# Mutating a minibinder against a DinB superfamily protein

Our target is a DinB superfamily protein from Paenibacillus.

Target sequence: MRGLEAINTYIGKLEYYSIEQLRYRIRPGTWSIGQVYSHIVDVALEYLDHIEECSASDCKQSQGKTAAGDTLFNAGAFPPVKIKLPEGMEYSPNDVKSKEEHLQDLNQLLEKMRDSDKQIDSIHPDYKLRHGGFGWLNAREWFDLIDMHTRHHLRQLKEIEEYGAK

Starting minibinder: MSFDDDIYELLKEYGPYFVVALLEMEPYGEEEIREAVKKLKKKYKEDPEIQKLLDELEELIDEYFERRRRRRRR

Structure prediction before any mutation:
């Protein structure tokens, strides 16, 4: 099934991480690998909720994506951009999960994604929810955005891995 | 480079819609984003093209956080 490859990549990598690697941070105030794992799950679950909102809206939206949204979805991937975390940022993804807890969360996410994917074709493509930067997205577009966002963070995992190997 | 500098560079290269999309997808706090915009407006006060981009970005940020607050109230 297309759209699940990134999640399966995270599952595969998880087997090779030690608990020390999951907790390692390049410097104080940056994320660990474990936090990246928690983050991509949190965002994916939020977007699955948006798909349910599209289904429940029962209200057609004629407006589409912004130019930024069109560019992203035509490319099928984020460009290799990075925004550093601001100093003192209060929000941080959960950083205390074990490997077993991460794996359980990822498997539960995959099940929810499979169920959502089965239902998307029955959701009218003009039922949409607004993304601030990308514009009005239908259920299929929200689902595809999960994969693009999850792949986007693979560069972050590689960076943390490389610093930790030094 | 700082958070502010990253926003500036991305704003110039990709425009305000793409920048707000990145900010929306990541767990940045409203206060941190607004402070960054404020600092950039001060730093580039003599550059009307940047001021226009920052005004557009700020409007999009306002809309995003208003939508987010409405969703949480449900």
């Amino acid at each position: 099934m297309r759209g699940l490859e990134a999640i399966n990549t995270y599952i595969g990598k998880l087997e090779y991480y030690s608990i020390e690697q999951l907790r390692y941070r390049i410097r104080p105030g940056t994320w660990s690998i474990g936090q990246v794992y928690s983050h991509i799950v949190d965002v994916a679950l939020e977007y699955l909720d948006h798909i349910e909102e599209c289904s429940a809206s029962d209200c057609k939206q004629s407006q589409g994506k912004t130019a930024a949204g069109d560019t992203l979805f035509n490319a099928g991937a984020f460009p290799p951009v990075k925004i550093k975390l601001p100093e003192g940022m209060e929000y941080s993804p959960n950083d205390v999960k074990s490997k077993e807890e991460h794996l359980q969360d990822l498997n539960q996410l995959l099940e929810k994604m499979r169920d959502s994917d089965k239902q998307i074709d029955s959701i009218h493509p003009d039922y949409k929810l607004r993304h601030g930067g990308f514009g009005w997205l239908n259920a299929r577009e929200w689902f595809d955005l999960i994969d693009m966002h999850t792949r986007h963070h693979l560069r972050q995992l590689k960076e943390i891995e490389e610093y930790g190997a030094k | 480079m700082s958070f502010d500098d990253d926003i500036y560079e991305l704003l110039k290269e990709y425009g305000p819609y793409f920048v707000v999309a990145l900010l929306e997808m990541e767990p940045y706090g409203e206060e941190e984003i607004r402070e960054a915009v404020k600092k950039l407006k001060k730093k580039y006060k003599e550059d009307p093209e940047i001021q226009k981009l920052l005004d557009e970005l700020e409007e999009l940020i306002d809309e995003y956080f208003e939508r987010r607050r409405r969703r949480r109230r449900r």

The structures and effects we discuss are computed predictions, not measurements, and real binding may differ.

## 1. Positions 28 and 32

We begin with arginine in place of the binder's Tyr28 and histidine in place of its Glu32, and the variant underperforms in silico. The tyrosine sits in a loop, lying against target Ile83, Leu85, Pro86 and Met89 and hydrogen bonding to the Ile83 backbone. Arginine finds other backbone partners, but both mutated positions let go of target Pro86. Binder Glu26 also loses its hydrogen bonds to target His39 and His149. Either mutation could be responsible, and the starting design remains the incumbent.

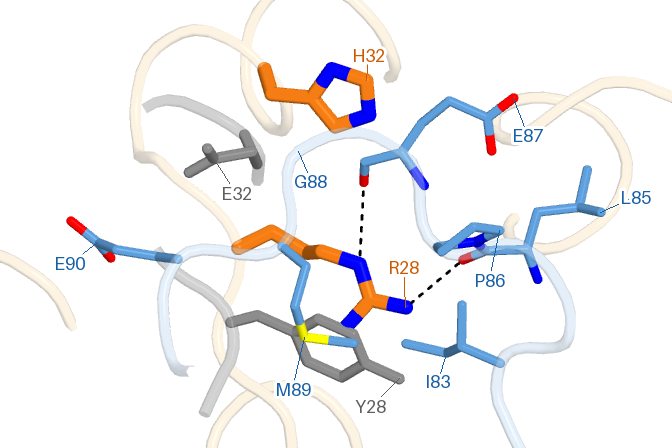
Arginine in place of Tyr28 and histidine in place of Glu32, with old side chains gray, new ones orange, and target residues including Ile83, Pro86 and Met89 blue. Only one of the repeated predictions is pictured each time, with dashes for its possible hydrogen bonds; the discussion ignores those that don't recur across predictions.

## 2. Positions 1 and 26

With lysine in place of Met1 and histidine in place of Glu26, the modelled interaction gets weaker. Glu26, on binder helix 2, hydrogen bonds to target His39, His149 and His153, whereas histidine merely rests against His153. The binder's first residue also loses its backbone hydrogen bond to target Lys84. The missing carboxylate is a plausible cause, though this pair doesn't isolate it.

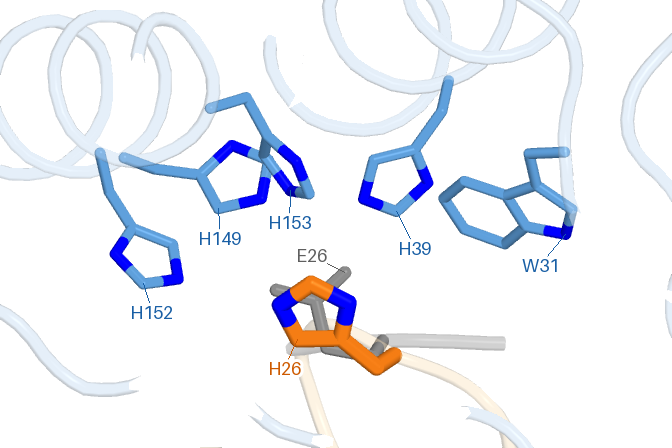
Histidine in place of Glu26, near target His39, His149 and His153.

## 3. Position 7

Valine in place of Ile7 gives a poorer predicted binder. Neither side chain keeps steady contact with the target from this site on helix 1. Elsewhere, binder Leu22 leaves target Val81, and binder Met25 leaves target Tyr47 and Leu145, despite some new contacts nearby. Any effect is presumably indirect, perhaps through how the helices settle together.

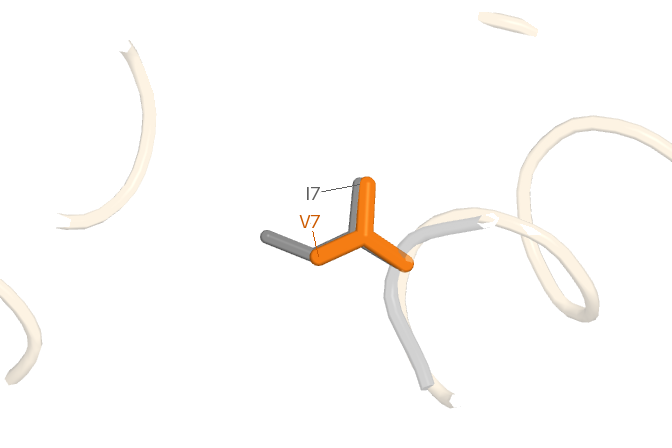
Valine in place of Ile7, with no target residue close enough to show.

## 4. Position 21

Now take glycine in place of Ala21: the predicted effect is positive. The alanine, on helix 2, sits against target Gly133 and Phe134, while glycine only grazes these and His131. Removing a methyl group may let the helix fit more comfortably beside this target loop, but no clear gain in contact explains the result. Gly21 becomes part of the incumbent.

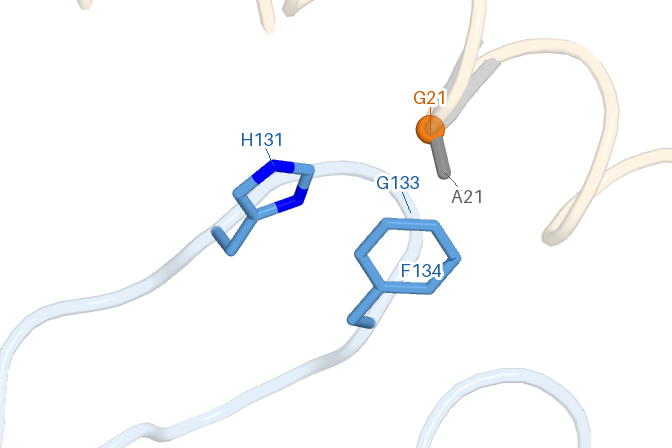
Glycine in place of Ala21, beside target His131, Gly133 and Phe134.

## 5. Position 17

Put isoleucine in place of Tyr17, and the modelled interaction gets much weaker. Locally, you wouldn't expect that: this helix 2 residue keeps target Thr66 and adds Ala68 and Gly133. But look at its neighbours. Binder Tyr14 and Leu22 lose target Val81, and binder Phe18 loses target Phe78. The branched side chain may shift the binder away from that hydrophobic patch.

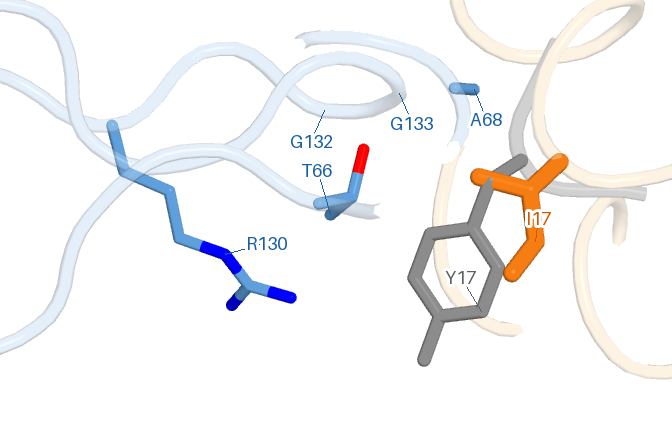
Isoleucine in place of Tyr17, with target Thr66, Ala68 and Gly133.

## 6. Positions 24 and 28

Here we have aspartate in place of Glu24 and phenylalanine in place of Tyr28, and the predicted effect is negative. The shorter acid trades a hydrogen bond to the backbone of target Gly132 for one to His131, and lands near the like charge of target Glu46. Phenylalanine, lacking a hydroxyl, makes no backbone hydrogen bond and retains only target Leu85. Both changes look costly, and we can't divide the blame.

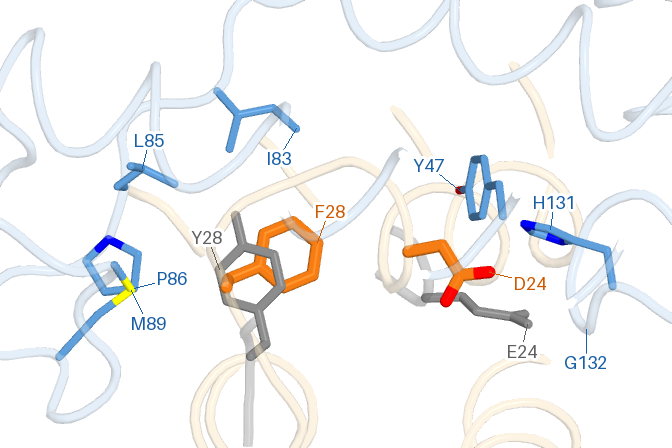
Aspartate in place of Glu24 and phenylalanine in place of Tyr28, with target Tyr47, Leu85, His131 and Gly132.

## 7. Position 26

Glutamine in place of Glu26 makes a far poorer predicted binder. The side chain is nearly the same size, yet the hydrogen bonds to target His39, His149 and His153 disappear, leaving a faint brush with Trp31 and His153. Since this mutation comes alone, we can infer that the histidine cluster favors a charged carboxylate over a neutral amide.

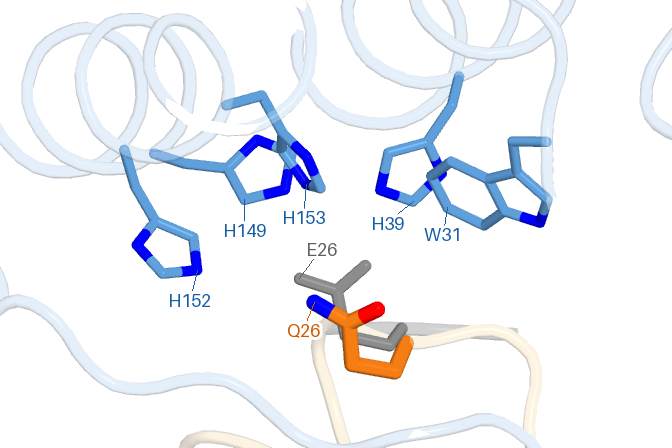
Glutamine in place of Glu26, near target Trp31, His39, His149 and His153.

## 8. Positions 18 and 67

The variant with serine in place of Phe18 and methionine in place of Arg67 underperforms in silico by a wide margin. In the incumbent, Phe18 on helix 2 covers target Phe78, Pro79 and Val81, while Arg67 on helix 4 lies beside target Arg130. The variant can't be placed reliably on the target, so we have no new contacts to interpret. Losing an aromatic anchor is the likelier explanation, but it isn't tested separately.

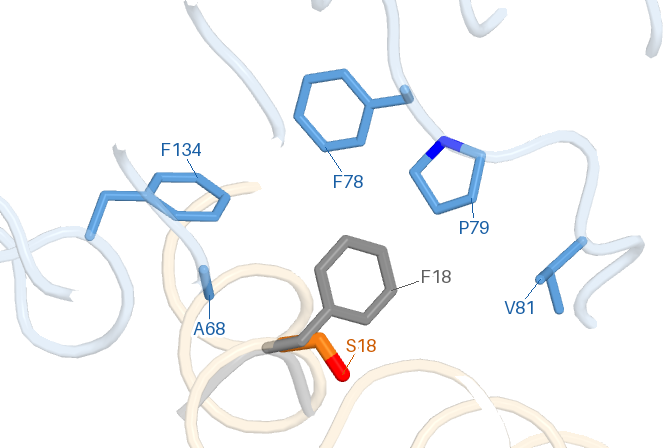
Serine in place of Phe18, with target Phe78, Pro79, Val81 and Phe134.

## 9. Position 28

Next comes isoleucine in place of Tyr28, and the modelled interaction weakens. Of the tyrosine's contacts along the target loop, only Leu85 survives; Ile83, Pro86, Met89 and the backbone hydrogen bonding are gone. A new salt bridge between binder Glu63 and target Arg130 apparently doesn't compensate. In this setting, the smaller side chain seems unable to span the loop.

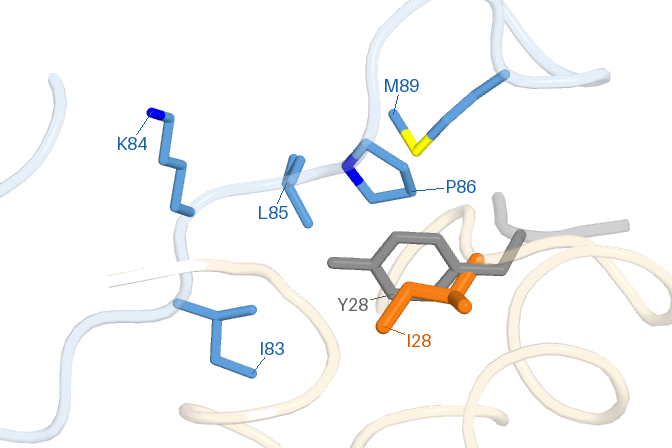
Isoleucine in place of Tyr28, beside target Ile83, Leu85, Pro86 and Met89.

## 10. Position 27

For leucine in place of Pro27, the predicted effect is neutral. This residue, in the loop just after helix 2, keeps target Tyr91 and exchanges Trp31 for Val43. Binder Glu32 gains contact with target Met89 and Glu90, while binder Tyr28 loses target Leu85. It looks like an even trade, and the incumbent stays.

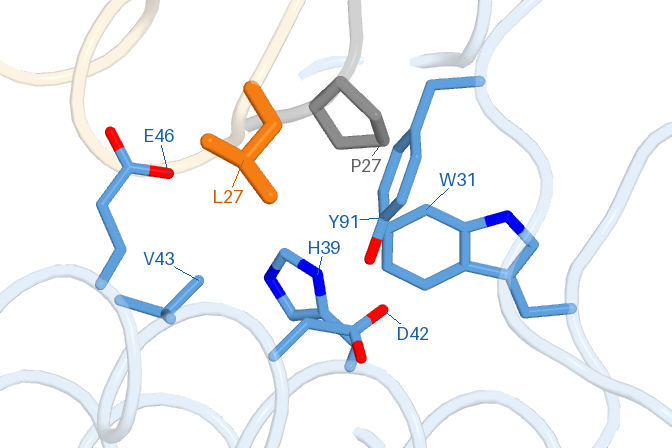
Leucine in place of Pro27, among target Trp31, Val43 and Tyr91.

## 11. Positions 6 and 25

Tyrosine in place of Asp6, together with leucine in place of Met25, yields a poorer predicted binder. On helix 1, the tyrosine hydrogen bonds to the backbone of target Lys82, where aspartate bonds to that of Lys84. On helix 2, leucine keeps target Tyr47, Phe78 and His149 but falls short of Leu145. The binder also loses packing around target Ile83 and Val81. Hydrophobic contact thins at both sites, so either mutation may matter.

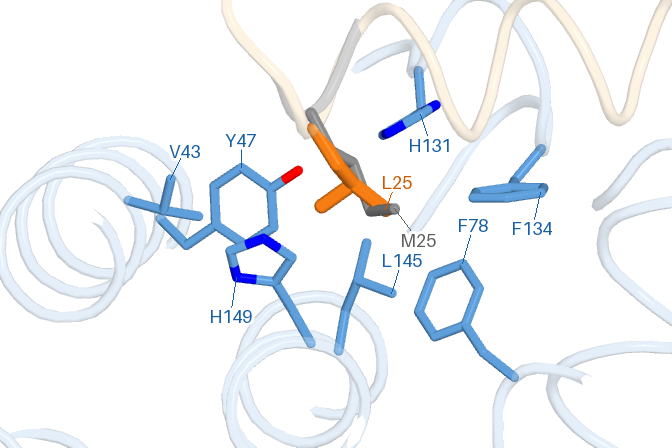
Leucine in place of Met25, with target Tyr47, Phe78, Leu145 and His149.

## 12. Position 27

With phenylalanine in place of Pro27, the modelled interaction gets stronger. The ring gives up target Trp31, keeps Tyr91, and spreads over Asp42, Val43 and Glu46 on a target helix. Remember that leucine also reaches Val43, without benefit. So the gain probably comes from the ring's broader coverage, more than from removing proline. We carry Phe27 forward with Gly21.

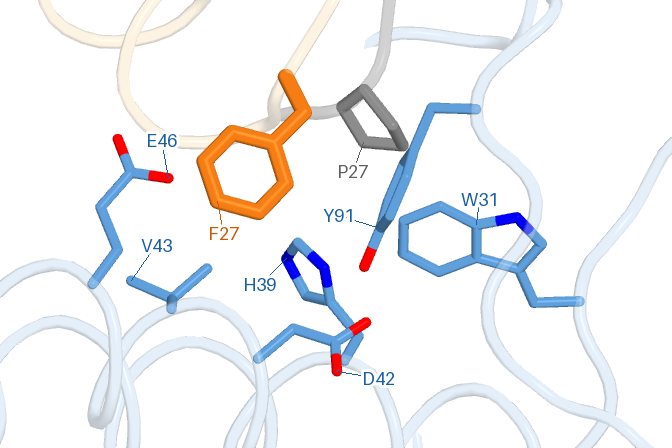
Phenylalanine in place of Pro27, among target Asp42, Val43, Glu46 and Tyr91.

## 13. Position 25

Glutamate in place of Met25 underperforms in silico. It keeps methionine's contacts with target Tyr47, Phe78, Leu145 and His149, and even adds hydrogen bonds to Tyr47 and His131. Why isn't that enough? Burying a charge means stripping away its water, and in this largely hydrophobic pocket the new bonds may not repay that cost. Binder Phe18 also loses target Phe78.

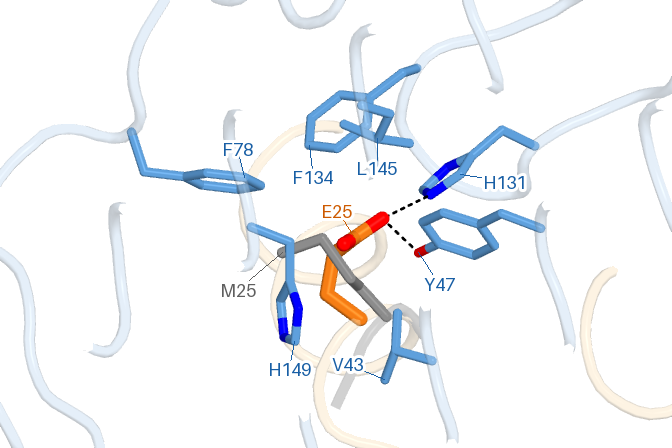
Glutamate in place of Met25, with target Tyr47, Phe78, His131 and Leu145.

## 14. Positions 20 and 28

Combine methionine in place of Val20 with isoleucine in place of Tyr28, and the variant outperforms the incumbent in silico. Methionine, on helix 2, lies against target Gly132 and Gly133, as valine does. Isoleucine gives up the backbone hydrogen bonding but now holds target Pro86 and Met89. Meanwhile, binder Phe3 gains target Lys84 and Leu85, and binder Glu24 bonds to the backbone of target Gly133.

Isoleucine alone is unfavorable in variant 9, but that design also lacks Phe27, so we can't simply credit methionine. Both mutations join the incumbent.

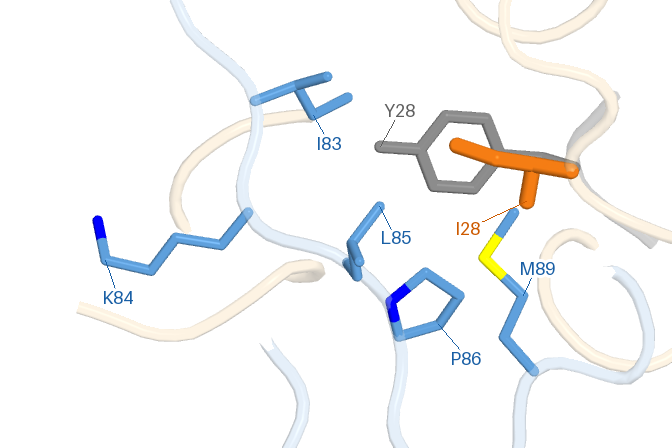
Isoleucine in place of Tyr28, alongside target Ile83, Lys84, Pro86 and Met89.

## 15. Position 67

Glutamate in place of Arg67 leaves the modelled interaction about the same. On helix 4, the arginine puts a positive charge beside target Arg130, and glutamate turns that pairing into a salt bridge. You might expect a reward, but water may screen these charges enough that their sign matters little. The incumbent keeps its arginine.

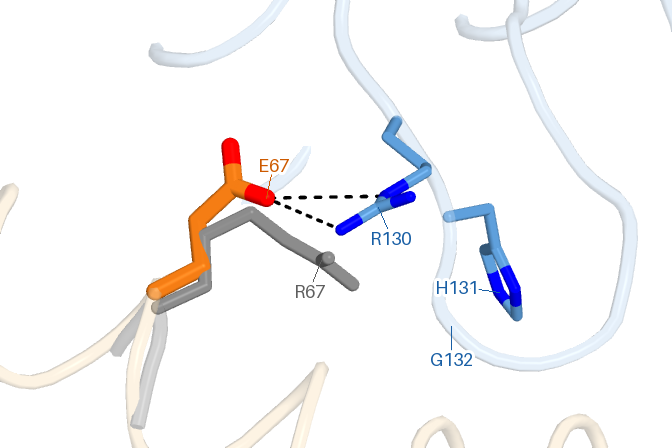
Glutamate in place of Arg67, near target Arg130, His131 and Gly132.

## 16. Position 67

With alanine in place of Arg67, the variant performs on a par with the incumbent in silico and isn't adopted. Alanine makes no lasting target contact, and binder Glu63 pairs with target Arg130. Positive, negative and small neutral side chains fare alike here, suggesting that this position contributes little.

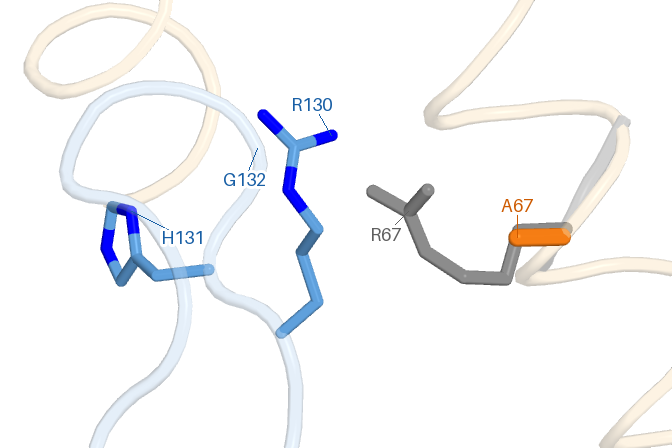
Alanine in place of Arg67, near target Arg130, His131 and Gly132.

## What the predictions favor

The best design overall is variant 14, a far better predicted binder than the start. It carries methionine in place of Val20, glycine in place of Ala21, phenylalanine in place of Pro27 and isoleucine in place of Tyr28.

Final sequence: MSFDDDIYELLKEYGPYFVMGLLEMEFIGEEEIREAVKKLKKKYKEDPEIQKLLDELEELIDEYFERRRRRRRR

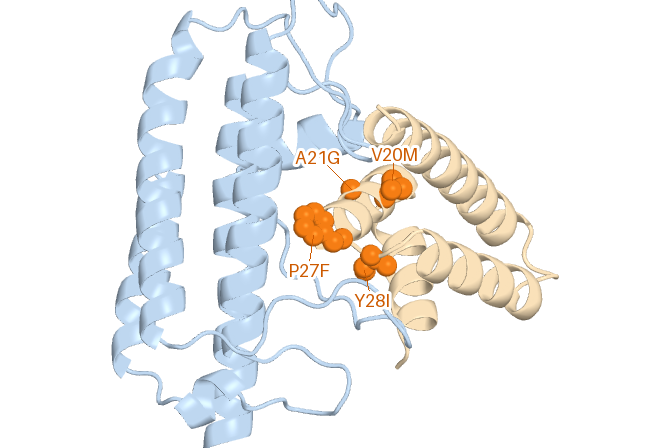
The final complex, with the target pale blue, the binder pale orange, and side chains that differ from the start as orange spheres.

So what does this target want? The predictions centre on binder helix 2 and the loop after it. They favor glutamate at 26, facing target His39, His149 and His153, and methionine at 25, reaching into the pocket of target Tyr47, Phe78 and Leu145. They also favor a broad aromatic ring at binder position 27, glycine at 21 and tyrosine at 17. Keeping binder Phe18 and Glu24 looks sensible, though that evidence comes from paired mutations.

On helix 1, binder Phe3, Leu10 and Tyr14 supply hydrophobic cover for the target loop from Pro79 to Pro86. Binder position 28 depends on context, with isoleucine favored only in the design that also has Met20 and Phe27. Position 67 tolerates either charge.

The predictions argue against neutralizing binder Glu26, burying an acid at 25, or trading the ring at 17 for isoleucine, and even trimming binder Ile7, away from direct contact, carries a cost. Judge any new hydrogen bond or salt bridge by what happens to the packing around it.